User: The target is the copper chaperone PCu(A)C: MLLALLSASPAYADDLLIEDAWVRLSPPVADSTAAYMVVRNTGSESVKLTGVACDVADSAGMHAMRMDGNRMVMSPLSEVGIPANGEARFSPGGSHVMLMGLKHPLKEGEMVEIVFRLSDGENLTLSAPVRDMRAGHAQHSGMH

The starting binder is a nanobody: EVQLVESGGGLVQAGGSLRLSCVASGIDISNNTMAWYRQPPGNERDWVATIKGDKTKEADSVKGRFTVSRDNAKNTLYLQMNSLEPEDTATYYCWDHMFFIWGQGTLVTVSS

A model of the two together, with the target as the first chain:
Amino acid sequence: MLLALLSASPAYADDLLIEDAWVRLSPPVADSTAAYMVVRNTGSESVKLTGVACDVADSAGMHAMRMDGNRMVMSPLSEVGIPANGEARFSPGGSHVMLMGLKHPLKEGEMVEIVFRLSDGENLTLSAPVRDMRAGHAQHSGMH
Amino acid sequence: EVQLVESGGGLVQAGGSLRLSCVASGIDISNNTMAWYRQPPGNERDWVATIKGDKTKEADSVKGRFTVSRDNAKNTLYLQMNSLEPEDTATYYCWDHMFFIWGQGTLVTVSS
């Protein structure tokens, strides 16, 4: 009987790769931070990230920075599309994953588990190190 | 244009006081987590103080001497620095944690 072969469809998660994942170290008193990564889609169908969660925080969400007139503002994103053979990029100054209500202060080098929900109902789990952006003078451009 | 601009640094005798200012433009810093960092000569950038809402916290090395505050109407962050010591000599940087923006820094030199 070949029923299992016919009923098993590849999950979108099987085609997704996580690259360059990291979580920003927060200053003391801050109860939020941001995570960054590249989500690459090697599949032939587009995929949407429809939610995000993280156990070290009370809640997590996807956000974009944009100009509203002369002011930069932060807007929530209910979903983020990843084209077939394309990518979604979460980077400083752009879209990012916000971790809100941190349950404990994060430490440099701590690994944080982040879970995305996908448009096919599956999850994509990644692990990202906490990094201190102020380490080393040459790493920070200081440019505006 | 989005930027943070620090001012108020300079040369001061040990035991003296300075007030640093950080004026934000292109962003609204109301209720943002804001911080001061400092970079002593030849060293890494160290945390000094943080403000979020009503809550503040200062590094142990400056507690009782430095006070962070904010004037939302002026979109400005302050660092009041009292009882300055030569070890406080550094470039002081303003940081907005919500928009991930550094200022350019203001130099404080404390002479003995």

Where do they meet?

Advisor: With both chains numbered sequentially, the binder's CDR2 meets the target loop around Pro28, Val29 and Asp31. CDR3 reaches target Arg24, Ser26 and a patch formed by Met65, Met72 and Met74, while the framework touches target Arg134. All structures and binding outcomes here are predictions, with no measurements behind them.

User: Taking that nanobody as the reference, does the mutant with Ile27 to Phe and Ile101 to Leu show enhanced affinity?

Advisor: No, predicted affinity is greatly diminished. Binder Ile27 in CDR1 only grazes target Arg71 and Met72, and Ile101 in CDR3 has no steady partner. The mutant cannot be placed reliably, and these sparse contacts do not explain why.

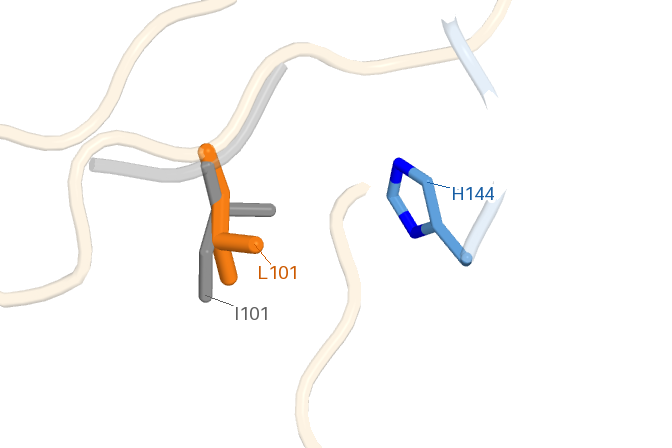
Binder Ile101 to Leu is overlaid on the reference pose near target His144, with the old side chain gray, the new one orange and the target blue. In every panel, a dashed line is a polar contact in that particular model; the text goes by what most predictions agree on, which may be fewer bonds.

User: Is binding lower or higher after His97 to Gln?

Advisor: Much lower, as predicted by the calculations. In CDR3, His97 hydrogen-bonds to target Ser26 and the Ser32 backbone, and rests against Pro27. Glutamine yields no dependable pose, perhaps because its flexible amide cannot reproduce that fit.

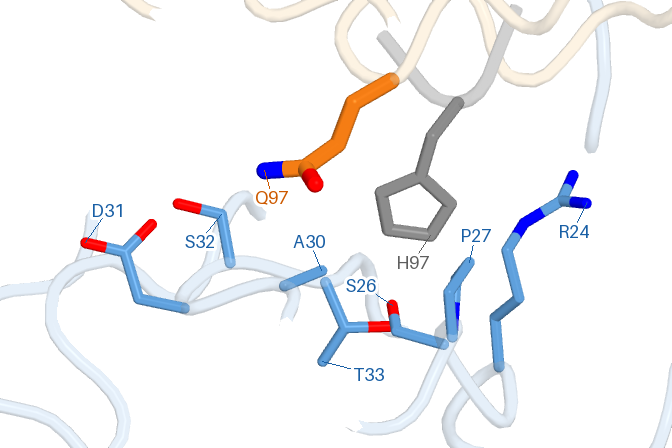
Binder His97 to Gln is shown with target Ser26, Pro27 and Ser32.

User: Do Gly26 to Trp and Phe99 to Tyr leave binding intact?

Advisor: No, they impair predicted binding. Gly26 in CDR1 pairs backbone to backbone with target Met72, while Phe99 in CDR3 lies against target Met65, Met72, Val73 and Met74. The mutant's placement is uncertain. Either bulk replacing glycine or a hydroxyl entering that greasy patch could be responsible.

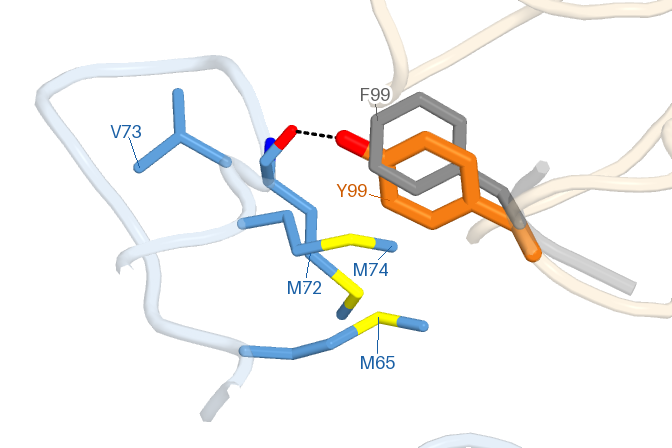
Binder Phe99 to Tyr is shown with target Met65, Met72, Val73 and Met74.

User: With Lys52 to Asn and Lys57 to Tyr, is binding tightened or loosened?

Advisor: Loosened greatly, by the look of the prediction. In CDR2, Lys52 forms a salt bridge with target Asp31, and binder Lys57 touches target Val29. No convincing pose emerges. Losing the charge pair plausibly hurts, but the tyrosine may contribute too.

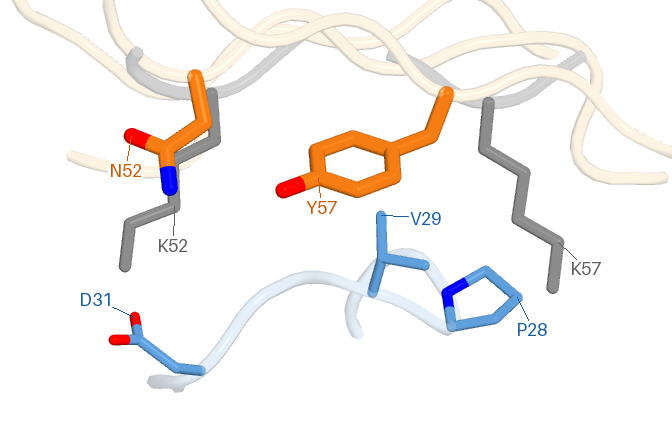
Binder Lys52 to Asn and Lys57 to Tyr appear beside target Pro28, Val29 and Asp31.

User: Do Thr56 to Ser and Lys57 to Leu enhance affinity?

Advisor: No, computed affinity is comparable, so the reference stays. Binder position 56 has no stable contact either way, and leucine touches target Val29 as lysine does. The charge at binder position 57 therefore seems dispensable.

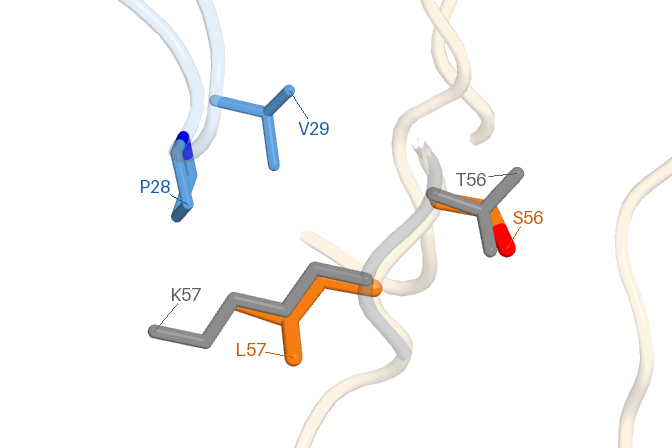
Binder Thr56 to Ser and Lys57 to Leu appear with target Pro28 and Val29.

User: Is binding lower or higher after Thr50 to Ser and Phe99 to Leu?

Advisor: Far lower in the prediction. Thr50 in CDR2 hydrogen-bonds to the target Pro28 backbone and touches Val29, while binder Phe99 covers the methionine patch. Leucine may cover it less well, but with paired substitutions and no trustworthy pose, the cause remains open.

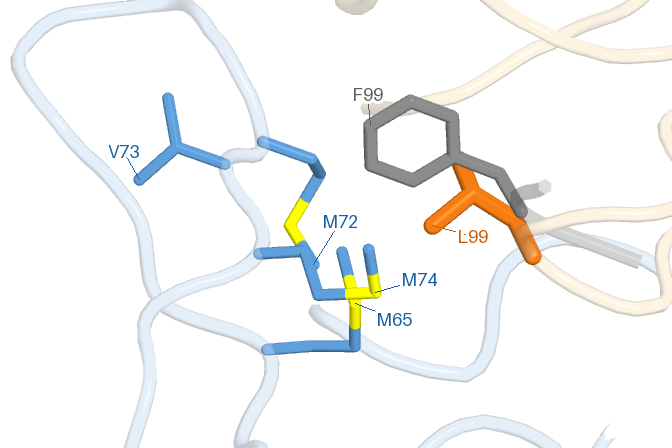
Binder Phe99 to Leu is shown with target Met65, Met72, Val73 and Met74.

User: Does Lys52 to Arg leave binding intact?

Advisor: Yes, and it greatly improves predicted binding, making this mutant the reference. Arginine keeps the salt bridge to target Asp31, adds a hydrogen bond to the Val29 backbone, and presses against both residues. Its broad guanidinium group apparently engages the acid and the backbone together. Elsewhere, binder Met98 gains contact with target Met74.

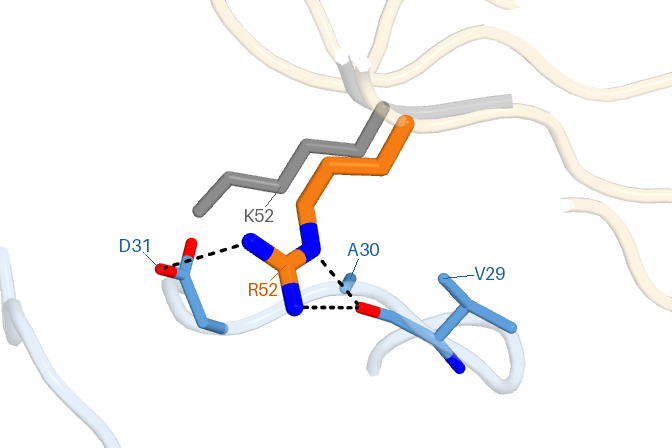
Binder Lys52 to Arg is shown with target Val29, Ala30 and Asp31.

User: With Glu58 to Tyr, is binding tightened or loosened?

Advisor: Loosened sharply, going by the prediction. Neither side chain at this CDR2 position holds a steady contact with the target, so the contacts leave the loss unexplained.

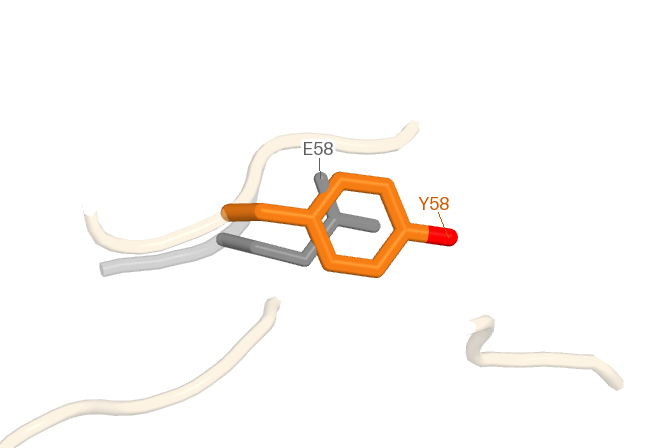
Binder Glu58 to Tyr is shown with no target residue close enough to draw.

User: Does the mutant with Thr50 to Ser and Phe100 to Thr show enhanced affinity?

Advisor: Yes, predicted affinity is enhanced, and both substitutions enter the reference. Binder Ser50 keeps the hydrogen bond to the target Pro28 backbone while shedding threonine's packing. In CDR3, Thr100 stays against target Arg24 and trades target Ala34 and Met98 for Met133. Binder His97 also gains a backbone hydrogen bond to target Arg24. Smaller side chains may let the loops settle, though neither substitution is isolated.

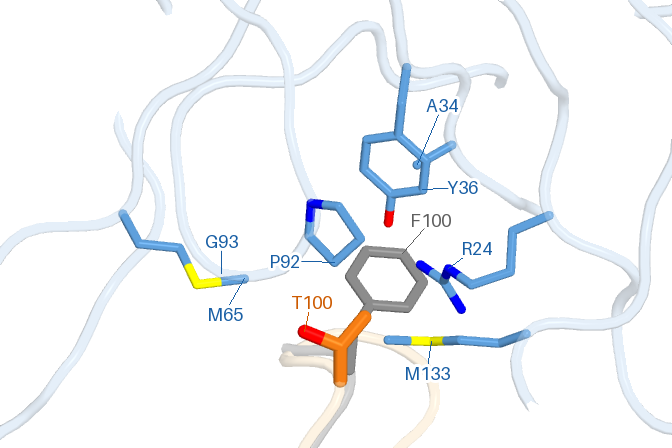
Binder Phe100 to Thr is shown with target residues including Arg24, Ala34 and Met133.

User: Is binding lower or higher after Lys57 to Ala?

Advisor: Neither; it is predicted to be essentially the same, and the reference keeps lysine. Binder Lys57 now leans on target Pro28, whereas alanine only brushes Pro28 and Val29. That packing seems to contribute little.

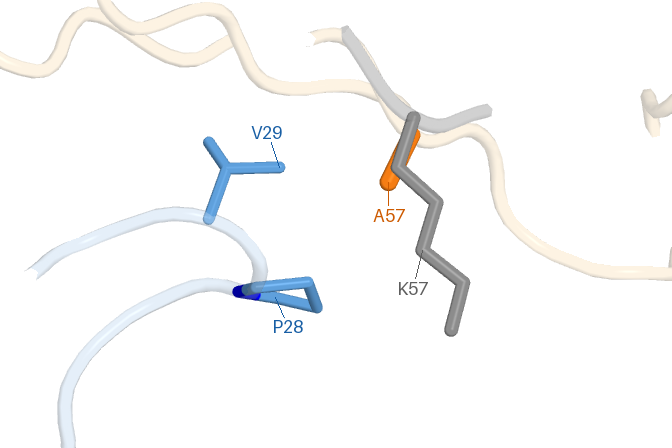
Binder Lys57 to Ala appears beside target Pro28 and Val29.

User: Do Phe99 to Met and Thr100 to Ser leave binding intact?

Advisor: No, they impair modelled binding. Binder Met99 still reaches the target's methionines but misses Val73. Binder Ser100 hydrogen-bonds to target Arg24, giving up threonine's packing against Arg24 and Met133, and binder His97 loses a hydrogen bond to that arginine. Reduced packing at either position could explain the decline.

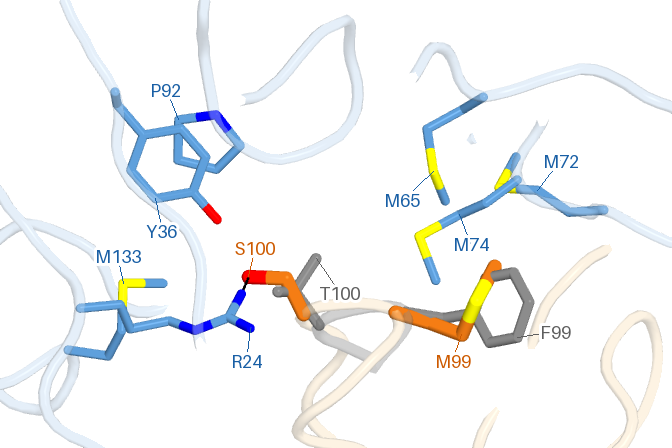
Binder Phe99 to Met and Thr100 to Ser appear with target Arg24, Met65, Met72, Met74 and Met133.

User: With Ser50 to Leu, is binding tightened or loosened?

Advisor: Much loosened, according to the prediction, with no reliable pose. Leucine lacks the hydroxyl that binder Ser50 offers the target Pro28 backbone, and its bulk probably crowds that loop.

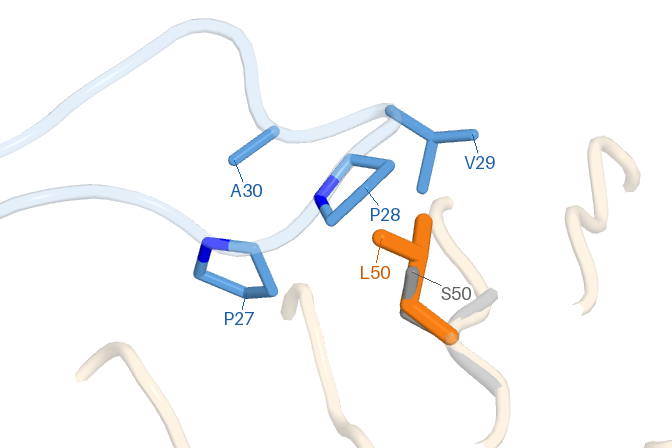
Binder Ser50 to Leu is overlaid on the reference pose beside target Pro27, Pro28, Val29 and Ala30.

User: Does Lys57 to Tyr alone enhance affinity?

Advisor: No, expected affinity is diminished. The side chain shifts from target Pro28 to Val29, and binder Arg45 loses its backbone hydrogen bond to target Arg134. Since alanine and leucine appear tolerated here, the ring may be nudging the binder out of position.

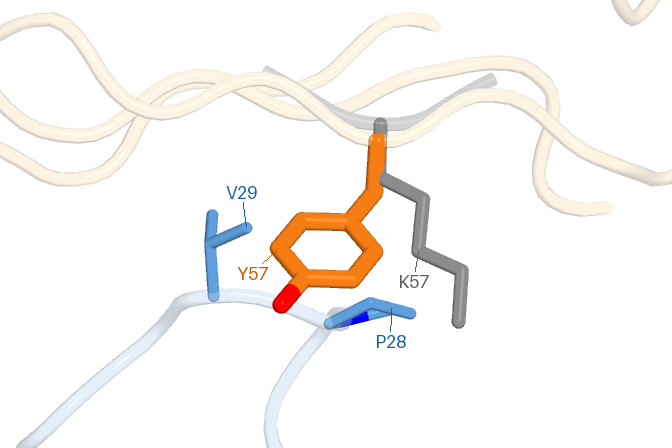
Binder Lys57 to Tyr is shown with target Pro28 and Val29.

User: Is binding lower or higher after Lys55 to Leu and His97 to Asp?

Advisor: Higher in the prediction, and this mutant becomes the reference. Leu55 in CDR2 touches target Val29, as lysine does. Binder Asp97 gives up the bond to target Ser32 but retains the Ser26 and Pro27 contacts and forms a salt bridge with Arg24. Binder Tyr37 also gains a hydrogen bond to target Arg134. Both the charge pairing and a more hydrophobic neighbor for valine could help, and their shares are unresolved.

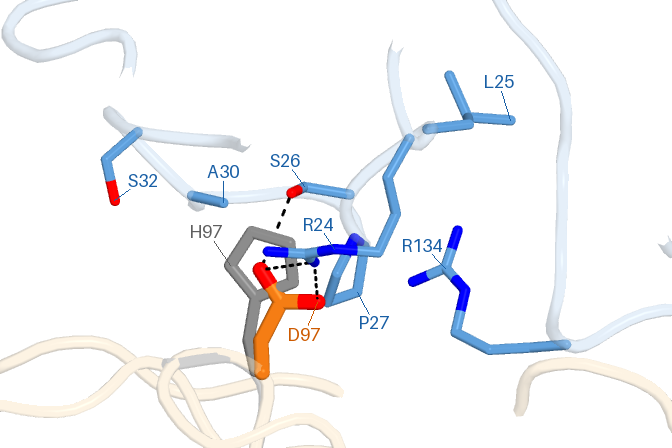
Binder His97 to Asp is shown with target Arg24, Ser26, Pro27 and Ser32.

User: Does Lys57 to Trp leave binding intact?

Advisor: No, it severely impairs predicted binding. Like tyrosine, tryptophan moves from target Pro28 to Val29. Binder Leu55 loses its contact with that valine, and binder Tyr37 loses its hydrogen bond to target Arg134. A large ring here seems to disturb the wider interface.

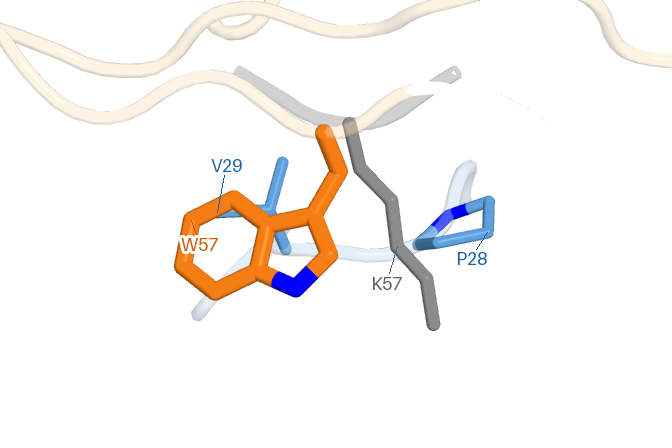
Binder Lys57 to Trp appears beside target Pro28 and Val29.

User: With Ser50 to Glu, is binding tightened or loosened?

Advisor: Loosened greatly, by the look of the model. Glutamate exchanges serine's bond to the target Pro28 backbone for one to Val29 and spreads along the loop. Binder Ala35, Trp47 and Leu55 all lose their hold on that loop, suggesting that the longer, charged side chain displaces useful packing.

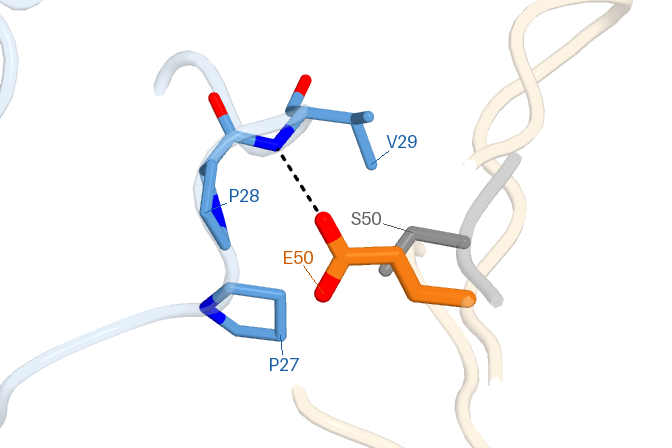
Binder Ser50 to Glu is shown with target Pro27, Pro28 and Val29.

User: Do Arg52 to Ser and Asp97 to Glu enhance affinity?

Advisor: No, computed affinity is greatly diminished. Binder Ser52 touches target Val29 but loses arginine's hydrogen bond there and its salt bridge to Asp31. Binder Glu97 preserves the links to target Arg24 and Ser26. Losing arginine is thus the likelier cause, though the longer acid may also cost something.

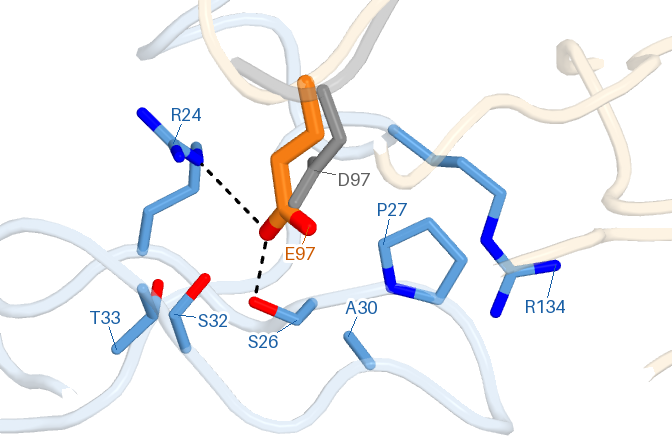
Binder Asp97 to Glu is shown with target Arg24, Ser26 and Pro27.

User: Is binding lower or higher after Ser50 to Thr and Asp97 to Phe?

Advisor: Far lower, the prediction says. Binder Thr50 touches target Pro27 and Val29 but here lacks the bond to Pro28. Binder Phe97 keeps the backbone bond to target Arg24 while forfeiting the salt bridge and the Ser26 hydrogen bond. Added packing apparently cannot replace these polar links, although neither substitution can be singled out.

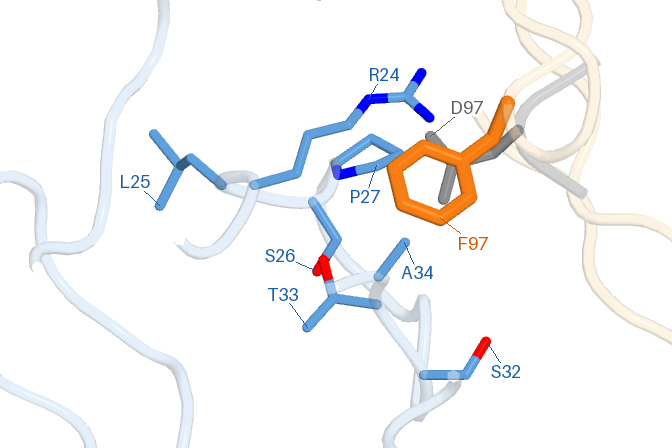
Binder Asp97 to Phe is shown with target Arg24, Ser26, Pro27 and Thr33.

User: Which design comes out best overall?

Advisor: The reference carrying Thr50 to Ser, Lys52 to Arg, Lys55 to Leu, His97 to Asp and Phe100 to Thr has a confidently modelled interface and is predicted to bind far better than the start.

Its sequence is: EVQLVESGGGLVQAGGSLRLSCVASGIDISNNTMAWYRQPPGNERDWVASIRGDLTKEADSVKGRFTVSRDNAKNTLYLQMNSLEPEDTATYYCWDDMFTIWGQGTLVTVSS

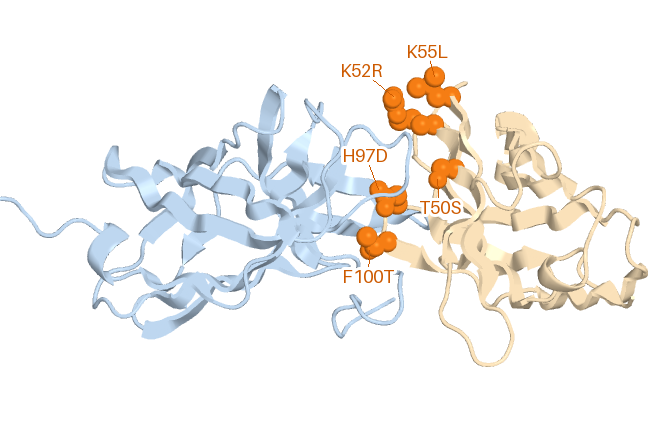
The final complex shows the target in pale blue and the binder in pale orange, with substituted side chains as orange spheres.

User: What does this target want from a binder?

Advisor: The predictions most clearly favor arginine at binder position 52, engaging target Asp31 and the Val29 backbone. They also favor a small hydroxyl side chain at binder position 50, facing target Pro28. From paired substitutions only, they support binder Asp97 against target Arg24 and Ser26, binder Phe99 on the methionine patch, binder Thr100 beside target Arg24, and binder Leu55 on target Val29.

On the binder, they argue against leucine or glutamate at 50, short neutral residues at 52, aromatic rings at 57, and glutamine or phenylalanine at 97. They also disfavor tyrosine at 58, so a position without target contacts is not necessarily free to change.